# Reading a nanobody interface against a YbaK/EbsC family protein

The target, a YbaK/EbsC family protein from an unclassified Streptomyces, or possibly one domain of it: MVTVQGYLQQRNVACKEYQHSPAYTAIARAEALVRMHSVDPLDVVKVLLLRAGRFRSKWSLVIIPAGRRLNMYTASQSVGRECRLATEQEIRKMFPWCSLGCLPALGGLLRIPQYIDPDVCQRQVIIFSAGEPAHSVEVSLDDLINVEPDVAVKALCRVAI

The starting binder, a 123-residue nanobody: QVQLQESGGGLVQAGGSLRLSCAASERTDNFYRMGWFRQAPGREREFLAQIEIYDGKTYYAESVKDRTTISRDNAKNTVYLEMNNLNADDTGIYFCAAGLTYSSPSPSSYKYWGQGTQVTVSS

Structure prediction before any mutation:
Amino acid sequence: MVTVQGYLQQRNVACKEYQHSPAYTAIARAEALVRMHSVDPLDVVKVLLLRAGRFRSKWSLVIIPAGRRLNMYTASQSVGRECRLATEQEIRKMFPWCSLGCLPALGGLLRIPQYIDPDVCQRQVIIFSAGEPAHSVEVSLDDLINVEPDVAVKALCRVAI
Amino acid sequence: QVQLQESGGGLVQAGGSLRLSCAASERTDNFYRMGWFRQAPGREREFLAQIEIYDGKTYYAESVKDRTTISRDNAKNTVYLEMNNLNADDTGIYFCAAGLTYSSPSPSSYKYWGQGTQVTVSS
């Protein structure tokens, strides 16, 4: 099975690894990382699995700042189809190797497209789970974007103006 | 799949102006920023201008900032470059580019590129 670190190494993306107290939400992960490793909490991202459409569902990852909430109306407008979050059962079926709340920001590893909120696009590095509650990785955002096969920017948190 | 297409190049008299267009094959708000570069023969690509799509901030190379404007038309998925008071040193191929992240305005930080349009300034 390809690990998060193995995936990144295969693509020549350097990463910094963190061990921390278990976290099952992006906020809890940011708090643990700030406390234990003095990281910038603004570099921590929330990774969510989004389902678009009713008949021919399409899955995508959405990447937003850890301290922000996904705005489903804004996300649906940006995607161009009615959207909702995946259920826990859907996540377990699709990614059984990954702990709940621990999706990595790697659409290519998950074989789905990913959308990045403009506020995340301003970061030089991002930090996300390595698929386990107590293990996270930090990568250069530019390096990740350059190797990921299917990435676009979309407004996901702000109300559309 | 993303395609950027420049237009508006050609022959321009010294002292004149140019207005280039870059049409994107998809919505420009799928990008974080778009920009313009140019390349004279035997030279490296030179940054000219960029616009951040979501907040409208613009950045210009110091050498051209007093005579250059970058602008955007959301409805047409198009970004424009206007440059005035042209001289022979402005001759070259002008490229449109798009990036997904905030970064320094180097060519390596832009993911998508147009094929370029030739601008020639006659003396």

The site combined helical target residues (P118, C121, Q122, L141, D142, I145) with a strand (V151 to V153) and the adjoining loop (K154, A155). All three of the nanobody's binding loops, CDR1 to CDR3, reached it. Residues are numbered sequentially along each chain, not by an antibody scheme.

Every structure and every gain, loss or tie described here was computed, not measured. Each mutant was made from the best design so far, called the template, and compared with it.

## 1. D29F

The binder's D29, in CDR1, only grazed target V153. Replacing it with phenylalanine was strongly disfavored by the calculation. No reliable pose emerged, so the new contacts are unknown. A bulky, hydrophobic ring may be hard to accommodate at this point in the loop.

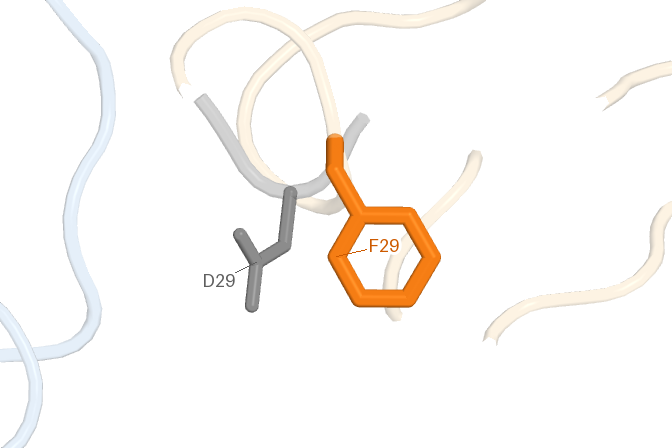
D29F laid onto the template's pose, with the old side chain gray and the new one orange; target residues, blue in close-ups, are too distant to appear. In every panel, a dashed line is a polar contact in that particular model; the text follows the consensus of the predictions, so the two can differ.

## 2. Y112P

In CDR3, binder Y112 lay lightly against target V151. The proline mutant underperformed in silico and could not be placed with confidence. Proline removes the aromatic ring and restricts the backbone, and either change might disturb the base of the loop.

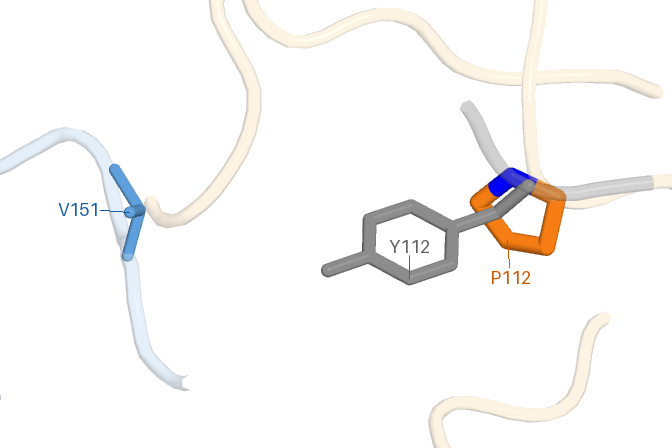
Y112P beside target V151.

## 3. Y54F

The binder's Y54, in CDR2, packed against target P118, V153 and A155. Phenylalanine, which lacks only the hydroxyl, was inferior by the score. Its binding geometry was uncertain. Tyrosine had shown no hydrogen bond to the target, so the contacts do not explain the loss, though a polar ring edge may suit this spot.

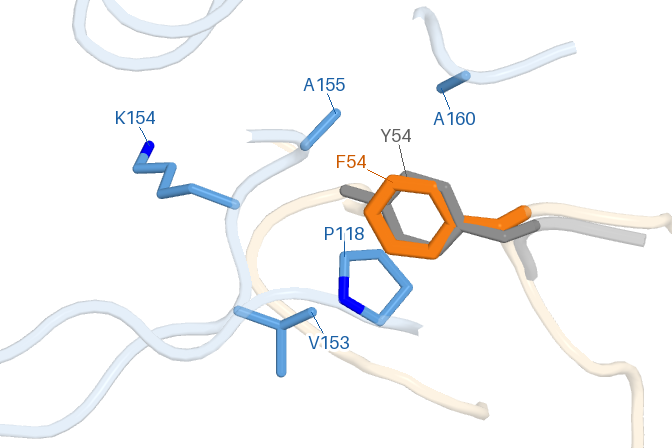
Y54F with target P118, V153, K154, A155 and A160.

## 4. Y54H

The same tyrosine, resting on target P118, V153 and A155, was changed to histidine. The calculation rated this mutant about level with the template, which was retained. H54 kept its packing on P118 and V153 but lost A155. A smaller polar ring apparently sufficed in this background.

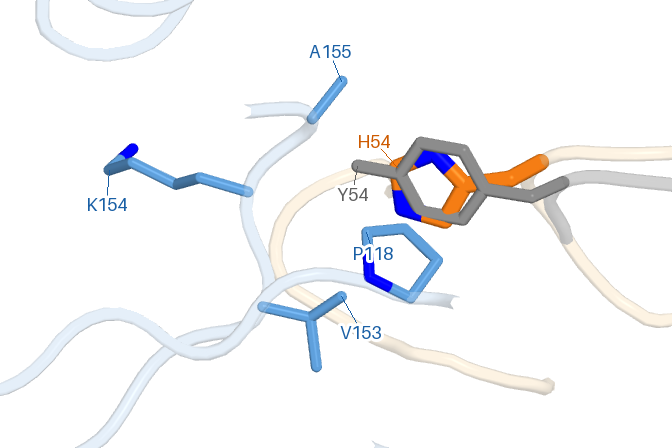
Y54H near target P118, V153, K154 and A155.

## 5. Y32R

Binder Y32, in CDR1, leaned on target C121 and Q122. With arginine in its place, the design was far inferior by the score and had no dependable pose. A flexible, charged chain is probably a poor substitute for a flat ring against this uncharged patch of helix.

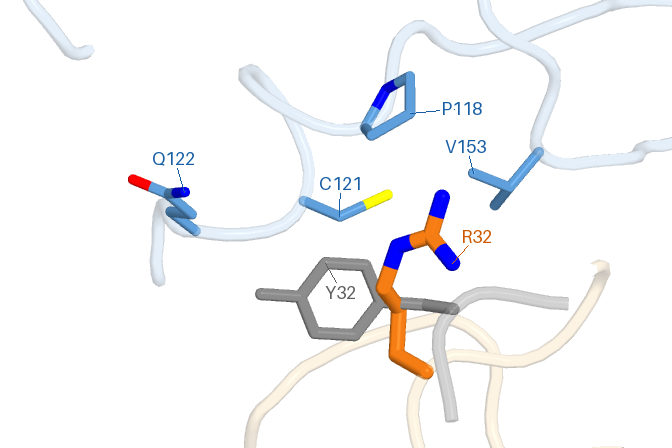
Y32R with target P118, C121, Q122 and V153.

## 6. F31I

Its CDR1 neighbor F31 made only glancing contact with target V153. Isoleucine here underperformed by a wide margin in silico, and the complex could not be modelled confidently. So faint a contact hardly accounts for the loss. The ring may instead support the loop, where binder N30 hydrogen-bonded to target V153 and K154.

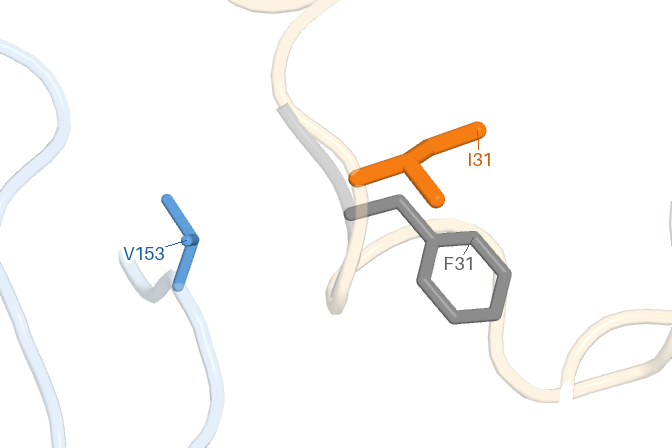
F31I beside target V153.

## 7. Y102A

The binder's Y102, in CDR3, formed a backbone-to-backbone hydrogen bond with target C121. Cutting its side chain back to alanine was strongly favored by the calculation, and this mutant became the template.

A102 kept the same bond and added no contact. The tyrosine ring had made no steady contact of its own, so removing it may have let the loop settle more easily against the helix. A residue that engages through its backbone need not carry a large side chain.

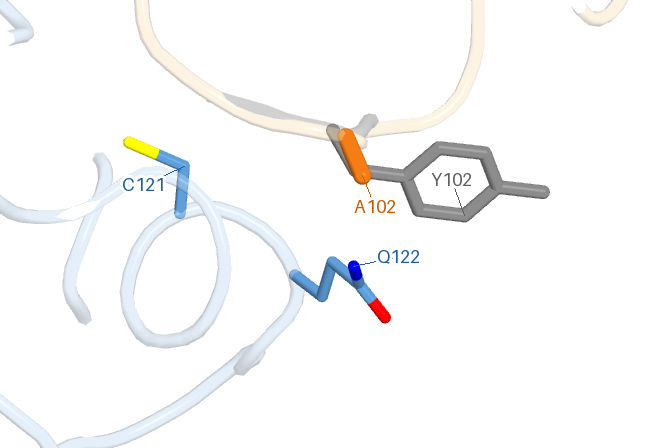
Y102A next to target C121 and Q122.

## 8. Y112I

On the template now carrying Y102A, binder Y112, which brushed target V151, was changed to isoleucine. The result was inferior by the score. I112 held no lasting contact with the target. Since proline had also fared poorly, the shared loss of the ring seemed a likelier cause than backbone restriction alone.

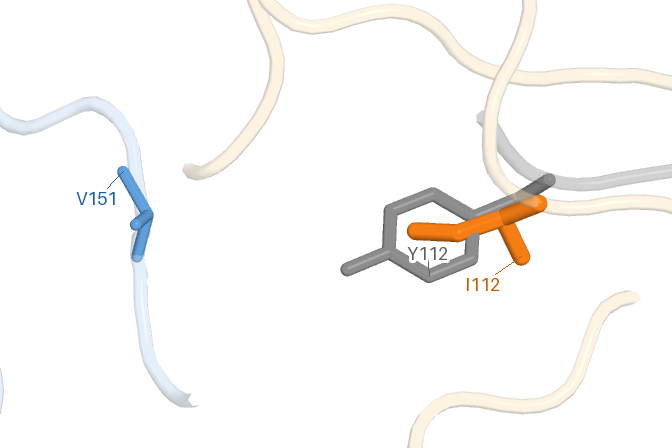
Y112I beside target V151.

## 9. Y112F

Phenylalanine next replaced binder Y112 at its marginal contact with target V151. This mutant roughly tied in silico, leaving the template unchanged. Like isoleucine, F112 had no persistent target contact, so touching V151 did not separate the two outcomes. The ring probably matters within the nanobody, while the hydroxyl appears dispensable.

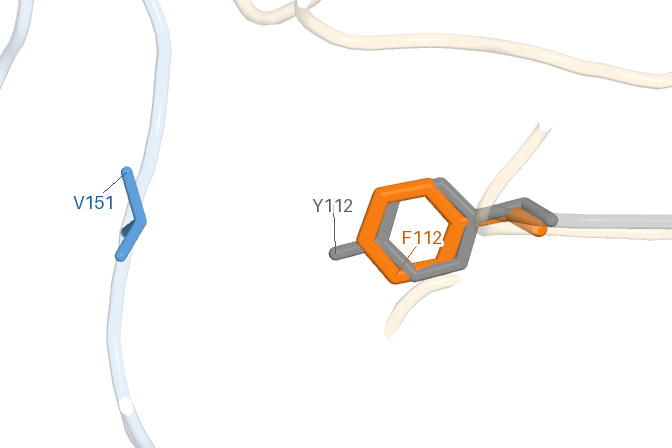
Y112F and target V151.

## 10. S103N

Binder S103, in CDR3, hydrogen-bonded to target D142. The calculation was essentially indifferent to asparagine, and serine stayed. N103 preserved the bond and also packed against D142. Both side chains can donate a hydrogen bond to a carboxylate, and the extra packing seemed to add little.

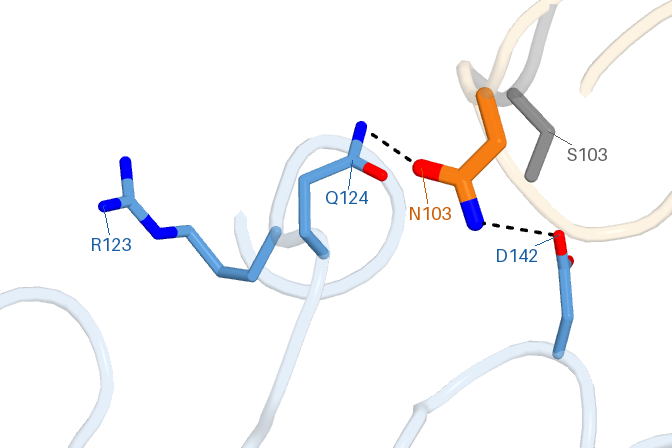
S103N with target R123, Q124 and D142.

## 11. T101A

The binder's T101, also in CDR3, packed on target L141 and hydrogen-bonded to D142. The alanine mutant was comparable by the score and was not carried forward. A101 still touched L141 but lost the bond. That bond was apparently expendable, perhaps because binder S103 could still satisfy the same aspartate.

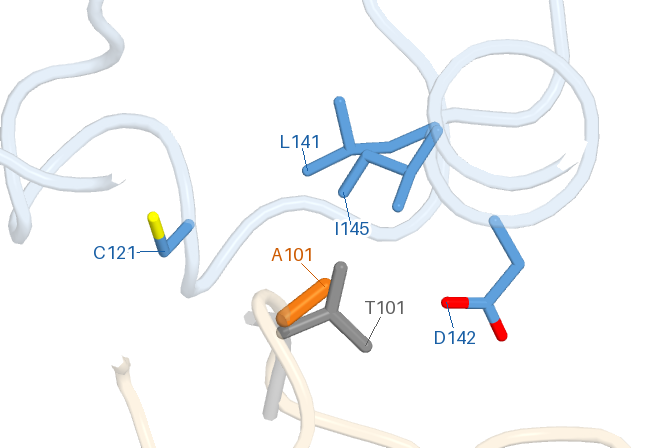
T101A among target C121, L141, D142 and I145.

## 12. F31T

Binder F31, at the fringe of target V153, was replaced with threonine. This mutation was disfavored by the calculation. T31 kept the same faint contact, which left the loss unexplained by the interface. Threonine and isoleucine both branch close to the backbone and lack a ring, so neither may support CDR1 as phenylalanine does.

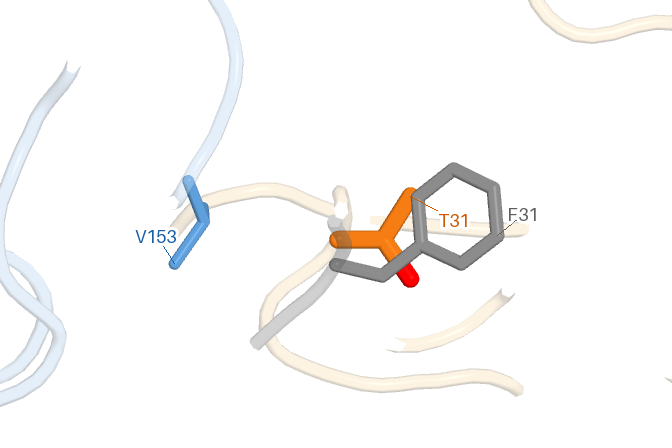
F31T beside target V153.

## 13. A102S

Binder A102, bonded through its backbone to target C121, gained a hydroxyl by becoming serine. Performance in silico was about the same, and alanine remained. S102 kept the C121 bond and added another to the backbone of target Q122. Small size thus seemed the useful property here, with the new bond perhaps only repaying the cost of taking a hydroxyl away from water.

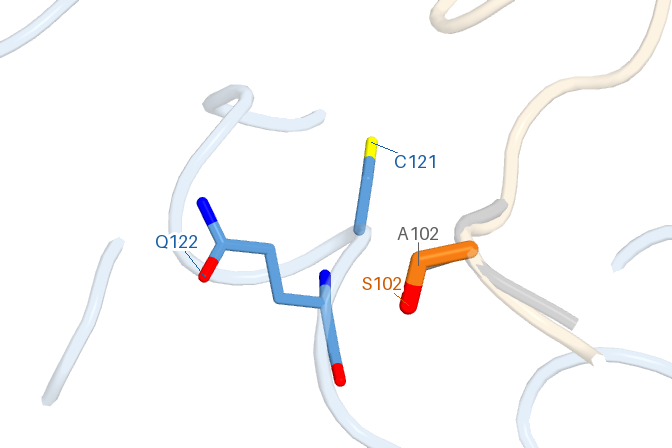
A102S next to target C121 and Q122.

## 14. Y54H

Histidine was tried again in place of binder Y54, which packed on target P118, V153 and A155, this time with Y102A present. The mutant underperformed the template in silico. As before, H54 reached P118 and V153 but not A155, so the contacts do not explain why the earlier tie became a loss. Fuller packing may count for more once CDR3 fits better. A neutral mutation should not be assumed to stay neutral in a new background.

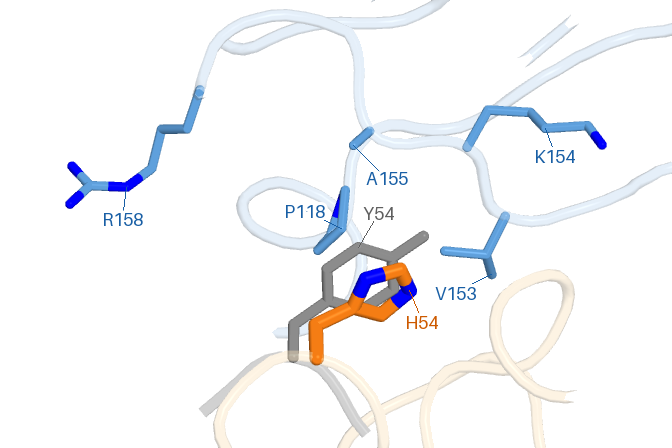
Y54H with target P118, V153, K154, A155 and R158.

## 15. D29S

The binder's D29, just within reach of target V153, was changed to serine. This mutant was superior by the score and became the template. S29 touched V153 just as lightly, so no new contact accounted for the gain. Given the earlier result with phenylalanine, the loop may prefer a small, polar, uncharged residue here.

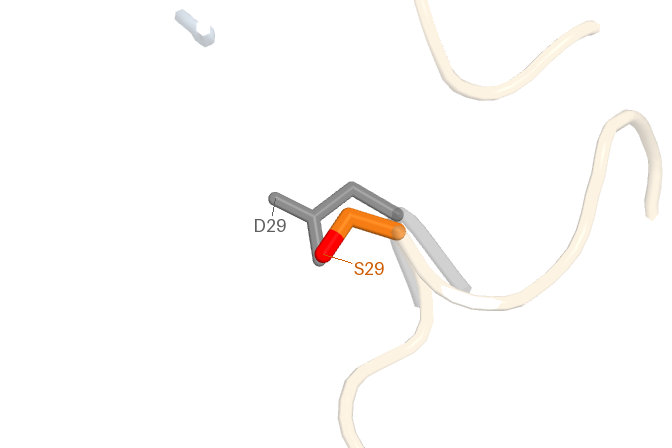
D29S, with no target residue near enough to be drawn.

## What the target wants from a binder

The best design overall was D29S/Y102A: QVQLQESGGGLVQAGGSLRLSCAASERTSNFYRMGWFRQAPGREREFLAQIEIYDGKTYYAESVKDRTTISRDNAKNTVYLEMNNLNADDTGIYFCAAGLTASSPSPSSYKYWGQGTQVTVSS

It far outperformed the starting nanobody in silico, and its interface was predicted with confidence. Binder R27 now hydrogen-bonded to the backbone of target Q77 and S78, although that contact cannot be assigned to either mutation alone.

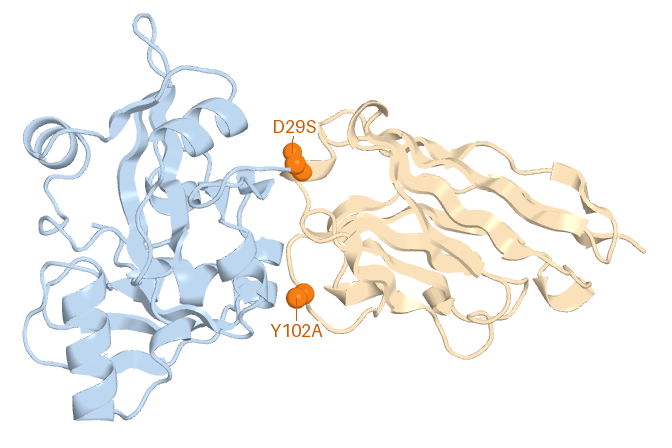
The final complex, with the target pale blue, the binder pale orange and the side chains changed by D29S/Y102A as orange spheres.

The predictions favor tyrosine at binder positions 32 and 54, covering target P118, C121 and Q122 on one side and P118, V153 and A155 on the other. They favor alanine or serine at binder 102, whose backbone pairs with target C121, and serine at 29. Serine and asparagine both suit binder 103 as partners for target D142, while 101 accepts threonine or alanine against target L141.

Other binder residues carried the modelled interface but were never varied. N30 hydrogen-bonded to the backbone of target V153 and to K154, L100 packed on the hydrophobic patch of target I145, V151 and V153, and K111 bonded to the backbone of target I145.

The predictions argue against bulky rings at binder 29 and 102, arginine at 32, and phenylalanine or, alongside Y102A, histidine at 54. They also favor keeping aromatic residues at binder 31 and 112, which hardly meet the target but may hold the loops in shape.